The target is an Actinomycetaceae protein containing the N-terminal domain of the ATP synthase F1 delta/epsilon subunit.

Target sequence: MLDVNVVSRTESIWSGTASLVAAPSIDGEIGILPGRQPLLAAMARGTVRVKNGDSLVKEVKVLRGLISVDSDMVTILIDELDKN

Starting nanobody, numbered sequentially along the chain: QVQLQESGGGLVQAGGSLRLSCAASGNISSINIMGWYRQAPGKEREFVAGIHRGGTVYADSVKGRFTISRDNAKNTVYLQMNSLKPEDTAVYYCAAYDRGVPKAYWGQGTQVTVSS

Predicted starting complex, target first:
Amino acid sequence: MLDVNVVSRTESIWSGTASLVAAPSIDGEIGILPGRQPLLAAMARGTVRVKNGDSLVKEVKVLRGLISVDSDMVTILIDELDKN
Amino acid sequence: QVQLQESGGGLVQAGGSLRLSCAASGNISSINIMGWYRQAPGKEREFVAGIHRGGTVYADSVKGRFTISRDNAKNTVYLQMNSLKPEDTAVYYCAAYDRGVPKAYWGQGTQVTVSS
Repeated sequence: MLDVNVVSRTESIWSGTASLVAAPSIDGEIGILPGRQPLLAAMARGTVRVKNGDSLVKEVKVLRGLISVDSDMVTILIDELDKN
Repeated sequence: QVQLQESGGGLVQAGGSLRLSCAASGNISSINIMGWYRQAPGKEREFVAGIHRGGTVYADSVKGRFTISRDNAKNTVYLQMNSLKPEDTAVYYCAAYDRGVPKAYWGQGTQVTVSS
């Protein structure tokens, strides 16, 4: 299982466990599964989806930010939420 | 707790270069992401560059001009800034993120001023 933290510059927005995180990167959508090699990528405007199996556990609309993966820890660093 | 100390800022003409440093000290064993943000007068703080065990990432506005690197032996992160433009003028802040901590650690900032 992935340990997922969604944080802003000042506070934690959400945390939980997941089997998959899908995120919009500047190079296209990426899917993160347990066992992923370390990754740091810039997110594009879009939606981060945190899933457990087929169930959507958390959805965050982002305008810009970063995604980090290391040792099954996924950190979603939000620079700006998409409030549309 | 973690302390971050920036250095290397200053005044430079457009087209010039500067190298910023950020030394981390304290309880740093769980720091997994380090990076640089900047804040121009009257604007919100914005992301510049980040570094992590899995690679580096840059804001579009600085790609090809700025390079982030890390010296793990010194627990120091660098930002090499080339081809500087007046719009790069800002206070540059070092940031570090701890695994599982709900907030970032920030340095005090270093002023970079690029004149035309």

All structures and binding effects described here are computed predictions, not laboratory measurements.

## Candidate 1: position 57

With leucine in place of the binder's Val57, in CDR2, predicted binding appears essentially unaffected. Valine packs against the target's Leu40, Ala41, Ala42 and Leu66. Leucine loses Leu66 but keeps the rest, suggesting that either branched side chain suits this nonpolar patch. The starting design remains the baseline.

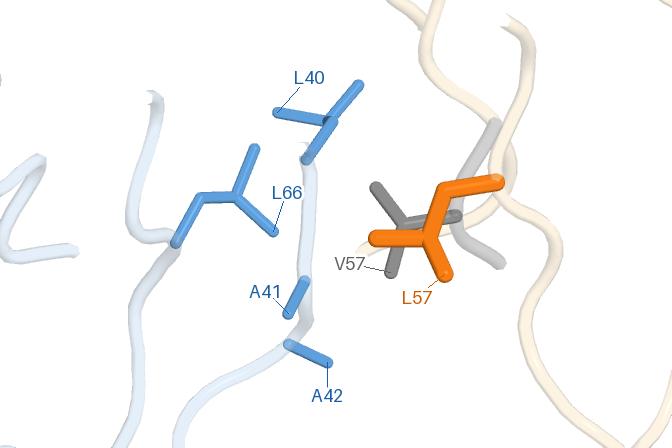
Leucine (orange) in place of Val57 (gray), with target residues Leu40, Ala41, Ala42 and Leu66 (blue). Each close-up shows one of several predicted models, with close polar atoms joined by dashes; the text goes by what most predictions agree on, which may be fewer bonds.

## Candidate 2: position 102

Arginine in place of Pro102, in CDR3, brings a predicted affinity gain. Proline rests on the target's Ser12, whereas arginine packs against Asn5. Elsewhere, the binder's Arg45 and His52 gain backbone hydrogen bonds with target Arg64 and Leu39, so a more flexible loop may let the whole nanobody settle differently. This becomes the baseline.

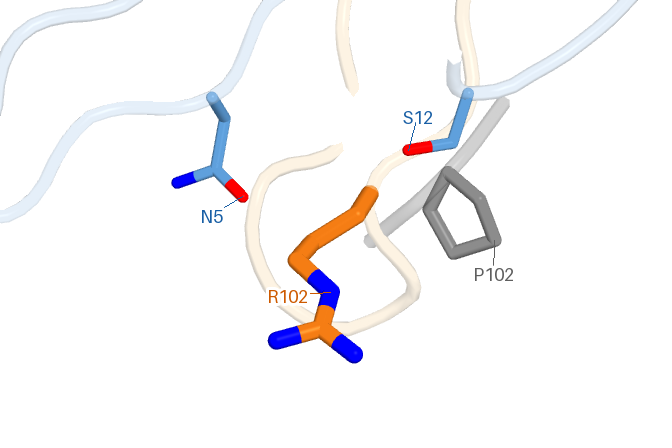
Arginine in place of Pro102, with target Asn5 and Ser12.

## Candidate 3: position 97

The form with serine in place of Tyr97, in CDR3, is predicted to perform far worse than the baseline. Tyrosine covers Val7, Thr75 and Leu77 on the target's strands. With serine, probably too small to replace the ring, the complex cannot be modelled reliably.

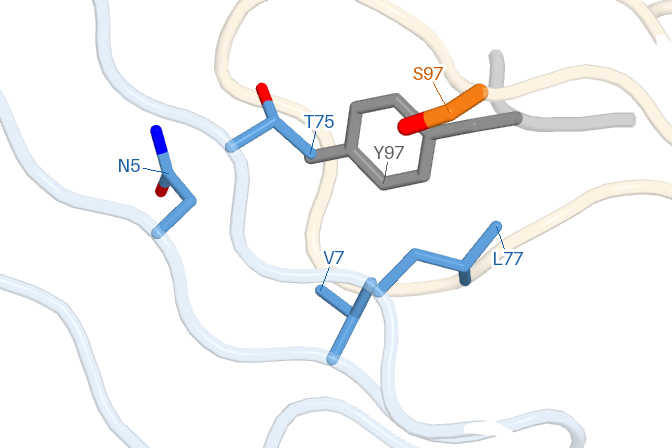
Serine in place of Tyr97, with target Asn5, Val7, Thr75 and Leu77.

## Candidate 4: position 97

Next to the baseline, the variant with leucine in place of Tyr97 is expected to bind far worse. Again no dependable binding arrangement emerges, so hydrophobicity alone seems insufficient. Tyrosine stays.

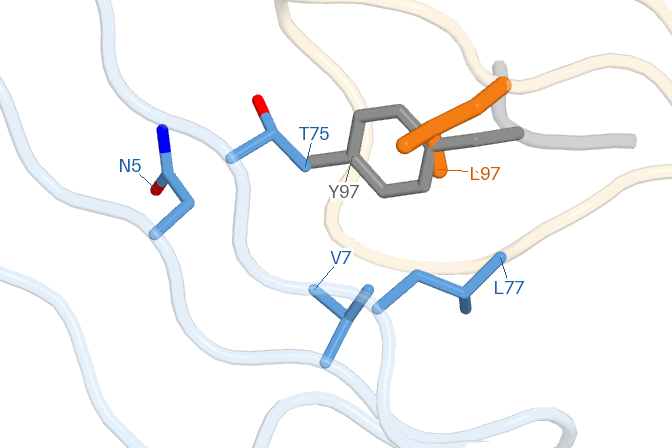
Leucine in place of Tyr97, with target Asn5, Val7, Thr75 and Leu77.

## Candidate 5: position 52

Asparagine in place of His52, in CDR2, greatly strengthens predicted binding. Like histidine, it hydrogen-bonds to the target's Ser68 and Leu39 backbone and packs on Leu40, though it no longer packs on Leu39. The binder's framework Trp106 gains packing on target Ile78 and a hydrogen bond to Asp79. The smaller amide may keep the polar bonding while allowing a better overall fit. It joins Arg102 in the baseline.

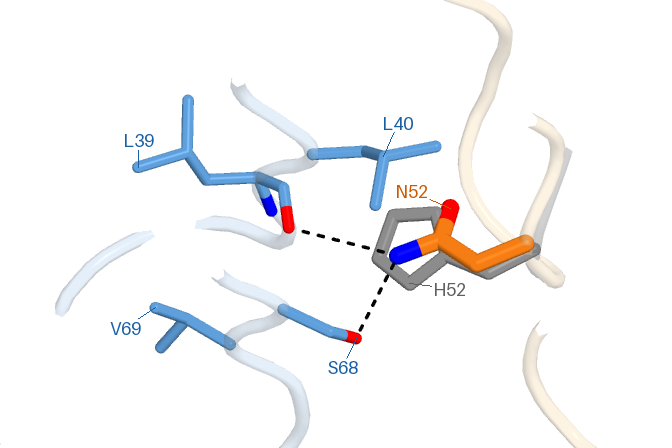
Asparagine in place of His52, with target Leu39, Leu40, Ser68 and Val69.

## Candidate 6: position 51

The computed consequence of phenylalanine in place of Ile51, in CDR2, is a large loss. Either residue only grazes the target's Leu40, but the binder's Trp106 loses its hold on Ile78 and Asp79. The ring may disturb the nanobody's own packing. Isoleucine is retained.

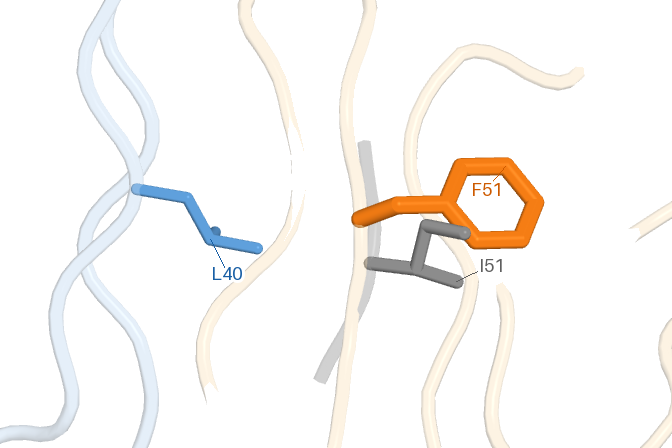
Phenylalanine in place of Ile51, with target Leu40.

## Candidate 7: position 58

With glutamate in place of Tyr58, in CDR2, predicted binding appears greatly diminished. Tyrosine just brushes the target's Ile26, and glutamate makes no lasting contact. The binder's Tyr37 and Trp106 also stop packing on target Arg64 and Leu77, hinting at an indirect effect. The baseline stands.

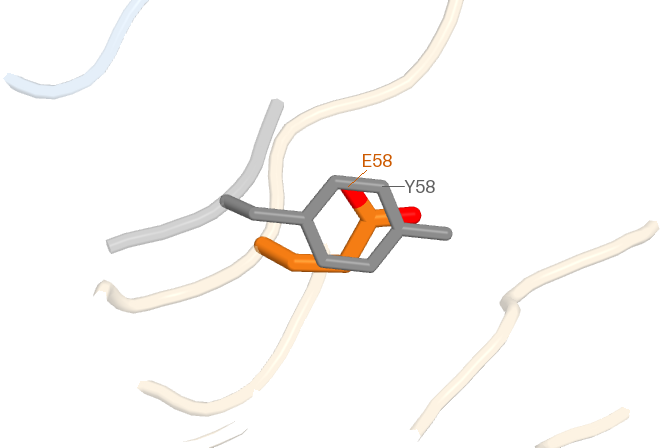
Glutamate in place of Tyr58, with no target residue close enough to draw.

## Candidate 8: position 57

Alanine in place of Val57 gives a large predicted affinity loss. Valine in this baseline packs on the target's Leu40 and Ala41, while alanine reaches only Leu40. A lone methyl group probably fills the patch poorly, and the mutation is dropped.

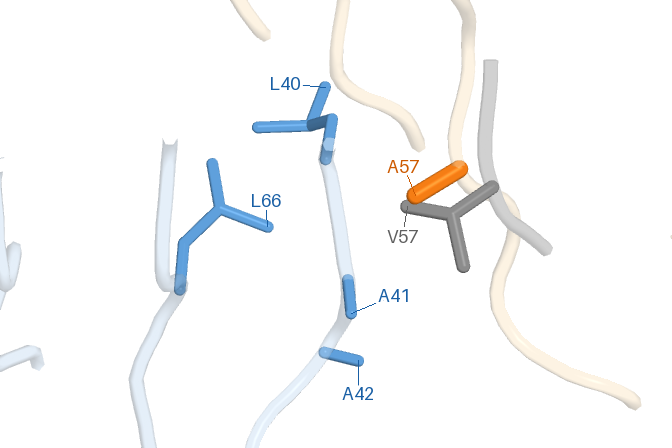
Alanine in place of Val57, with target Leu40, Ala41, Ala42 and Leu66.

## Candidate 9: position 50

The form with leucine in place of Gly50, in CDR2, performs worse than the baseline in the predictions. Glycine scarcely meets the target's Leu40. Leucine packs on Leu66, but the binder's Tyr37 comes away from target Arg64 and Asp79, as though the added bulk wedges the surfaces apart. Glycine stays.

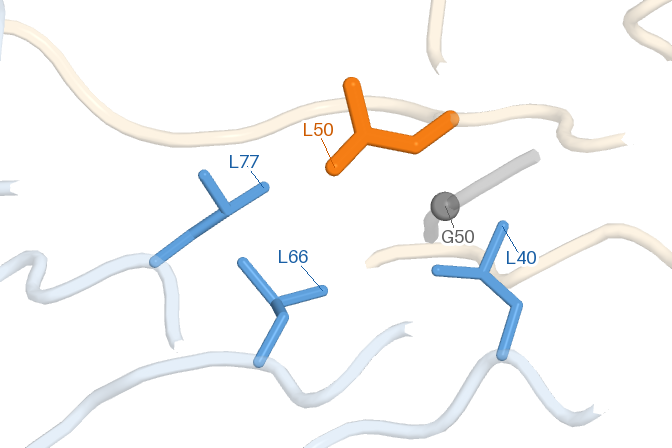
Leucine in place of Gly50, with target Leu40, Leu66 and Leu77.

## Candidate 10: position 52

Next to the baseline, the variant with isoleucine in place of Asn52 is predicted to bind far worse. Isoleucine packs on the target's Pro38, Leu39 and Leu40, but cannot hydrogen-bond to Ser68 or the Leu39 backbone. Extra packing apparently does not compensate, and asparagine is kept.

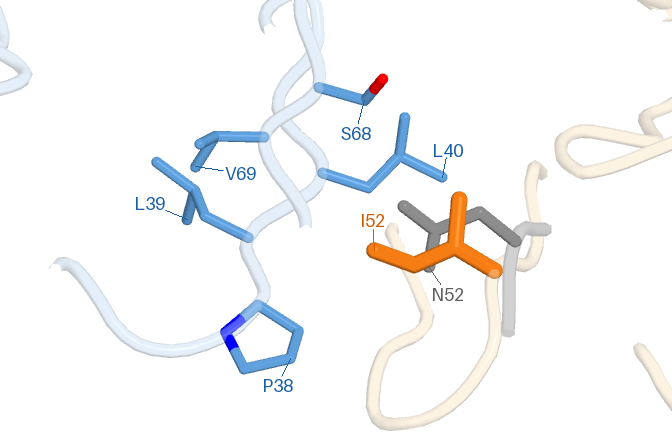
Isoleucine in place of Asn52, with target Pro38, Leu39, Leu40, Ser68 and Val69.

## Candidate 11: position 52

Methionine in place of Asn52 sharply weakens predicted binding. It touches the same target residues as isoleucine and forfeits the same hydrogen bonds. Since a flexible chain also fares poorly, the missing polar group is the likely cause. The baseline is unchanged.

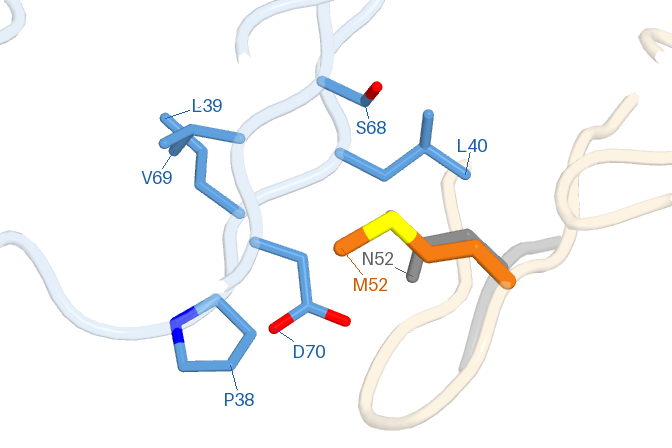
Methionine in place of Asn52, with target Pro38, Leu39, Leu40, Ser68, Val69 and Asp70.

## Candidate 12: position 97

For isoleucine in place of Tyr97, the modelled result is a large loss of affinity. Isoleucine keeps the target's Leu77 but misses Val7 and Thr75, apparently lacking the ring's reach. It is not adopted.

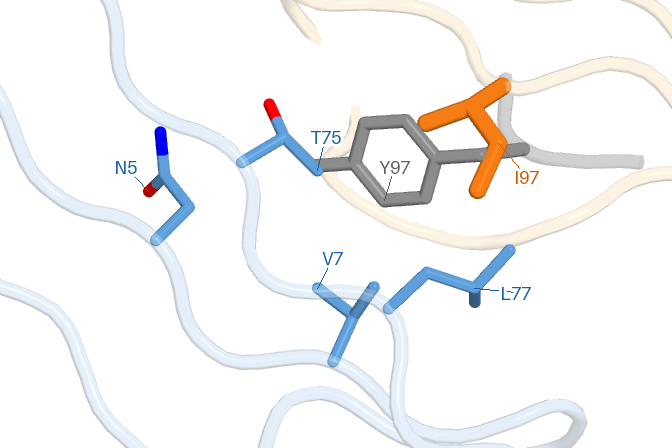
Isoleucine in place of Tyr97, with target Asn5, Val7, Thr75 and Leu77.

## Candidate 13: position 97

With glutamine in place of Tyr97, predicted binding appears much diminished. Glutamine retains the target's Thr75 but loses the nonpolar Val7 and Leu77. Tyrosine stays, and taken together these substitutions suggest that the surface needs a broad, flat side chain.

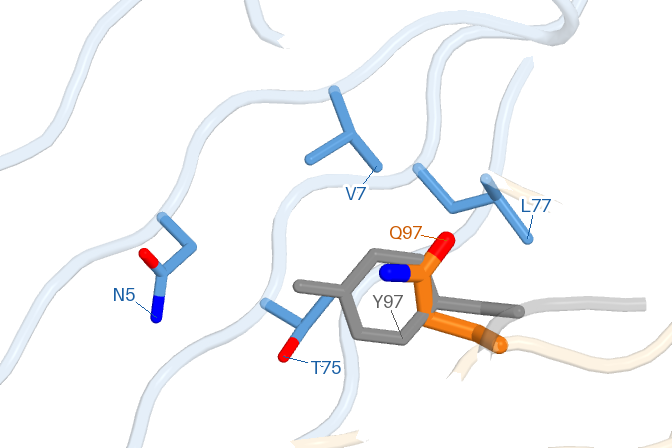
Glutamine in place of Tyr97, with target Asn5, Val7, Thr75 and Leu77.

## Candidate 14: position 58

Glutamine in place of Tyr58 yields a predicted affinity loss. Like glutamate, it gives up the faint contact with target Ile26, and the binder's Tyr37 and Trp106 leave Arg64 and Leu77. The milder penalty suggests that negative charge accounts for part of glutamate's effect, and loss of the ring for the rest. Tyrosine remains.

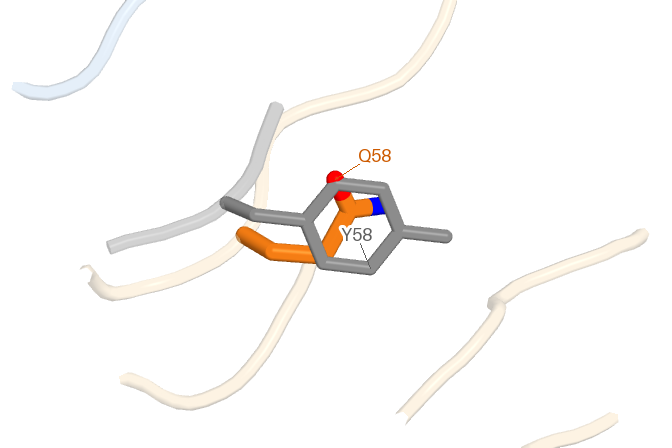
Glutamine in place of Tyr58, with no target residue close enough to draw.

## Candidate 15: position 57

The form with methionine in place of Val57 is computed to perform far worse than the baseline. Methionine keeps the target's Leu40 but trades Ala41 for Ala42, while the binder's Tyr37 and Arg45 disengage from Arg64. Leucine was tolerated in the starting design, so the long, unbranched shape may be the difficulty. Valine stays.

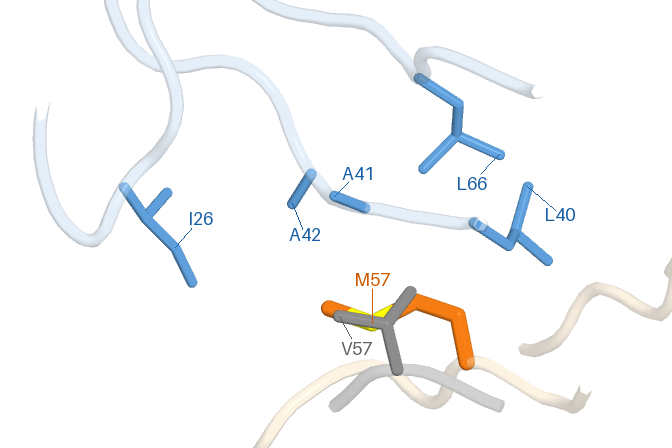
Methionine in place of Val57, with target Ile26, Leu40, Ala41, Ala42 and Leu66.

## Candidate 16: position 50

Next to the baseline, the variant with phenylalanine in place of Gly50 is expected to bind far worse. The ring reaches the target's Leu66, but the binder's Phe47 loses that same contact, and Trp106 lets go of target Ile78 and Asp79. The penalty exceeds leucine's, consistent with crowding, and glycine is kept.

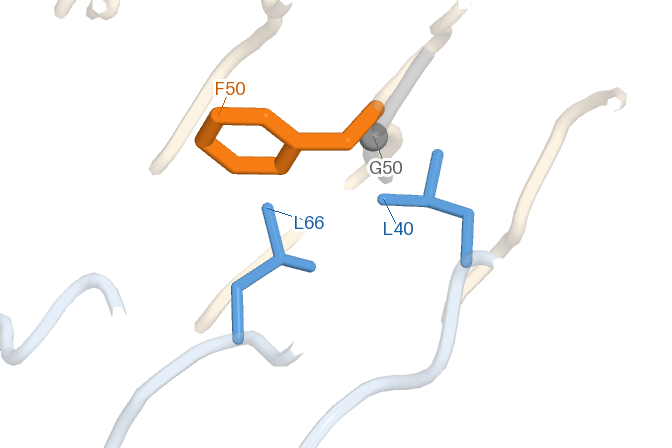
Phenylalanine in place of Gly50, with target Leu40 and Leu66.

## Candidate 17: position 99

Glutamine in place of Arg99, in CDR3, strengthens predicted binding. Arginine packs on the target's Met73, which glutamine hardly reaches, so the contacts do not explain the gain. Removing a charge beside a nonpolar residue may help. The mutation enters the baseline.

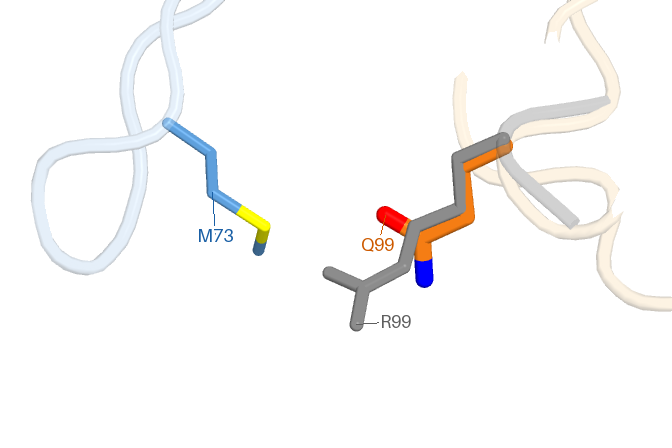
Glutamine in place of Arg99, with target Met73.

## Candidate 18: position 33

Leucine in place of Ile33, in CDR1, makes no real difference to computed binding. Isoleucine packs on the target's Ser68 and Thr75. Leucine keeps Ser68 and exchanges Thr75 for Leu66 and Leu77, apparently an even trade. The baseline keeps isoleucine.

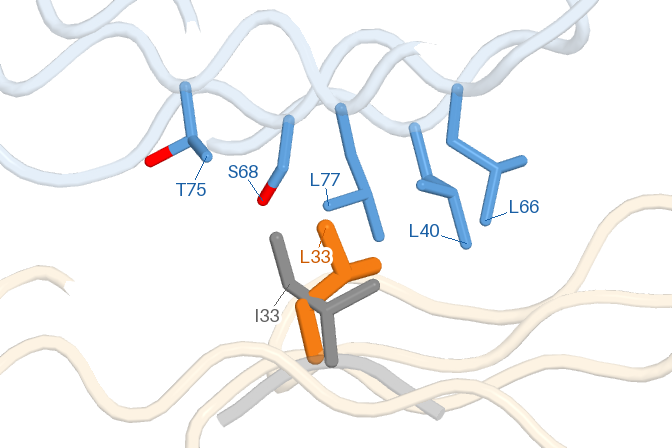
Leucine in place of Ile33, with target Leu40, Leu66, Ser68, Thr75 and Leu77.

## Candidate 19: position 57

With alanine in place of Val57, now alongside Gln99, predicted binding appears diminished. This time alanine touches the target's Leu40 and Ala41, as valine does, but the binder's Tyr37 and Arg45 lose contact with Arg64. Valine's bulk may help set the angle at which the nanobody sits, and it is retained.

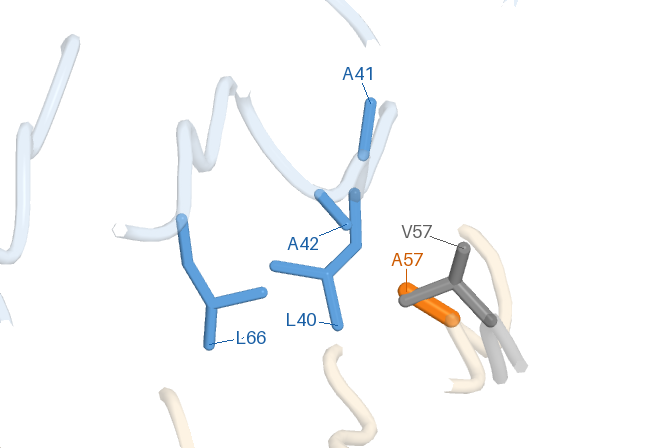
Alanine in place of Val57, with target Leu40, Ala41, Ala42 and Leu66.

## The resulting design

The best design overall is candidate 17, carrying Asn52, Gln99 and Arg102. It is predicted to bind far better than the starting nanobody, with a confidently modelled interface.

Final sequence: QVQLQESGGGLVQAGGSLRLSCAASGNISSINIMGWYRQAPGKEREFVAGINRGGTVYADSVKGRFTISRDNAKNTVYLQMNSLKPEDTAVYYCAAYDQGVRKAYWGQGTQVTVSS

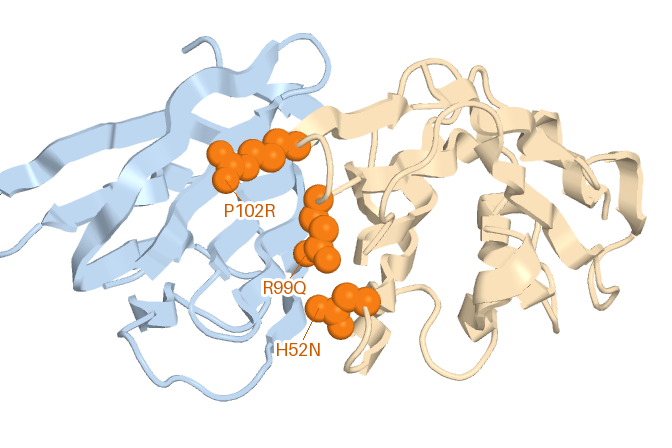
The final complex, with the target pale blue, the binder pale orange and the side chains that differ from the start as orange spheres.

## What the predictions favor

On the target's nonpolar strand surfaces, the predictions favor tyrosine at binder position 97, spanning Val7, Thr75 and Leu77, and a branched aliphatic residue at 57, against Leu40 and Ala41. Position 33 accepts isoleucine or leucine. Position 52 calls for a compact polar side chain, best asparagine among those tried, that bonds to target Ser68 and the Leu39 backbone. In CDR3, arginine is preferred to proline at 102, and glutamine to arginine at 99.

The binder's Arg53 forms a salt bridge with target Asp70. In the framework, Phe47 packs on target Ala42 and Leu66, while Tyr37, Arg45 and Trp106 gather around Asp79. These residues were never mutated, but the framework contacts often slip in candidates with weaker predicted binding.

The predictions disfavor bulk at binder position 50, phenylalanine at 51, nonpolar residues at 52, alanine or methionine at 57, and the tested replacements for Tyr58 and Tyr97. A new local contact seems of little value if it unseats the rest of the interface.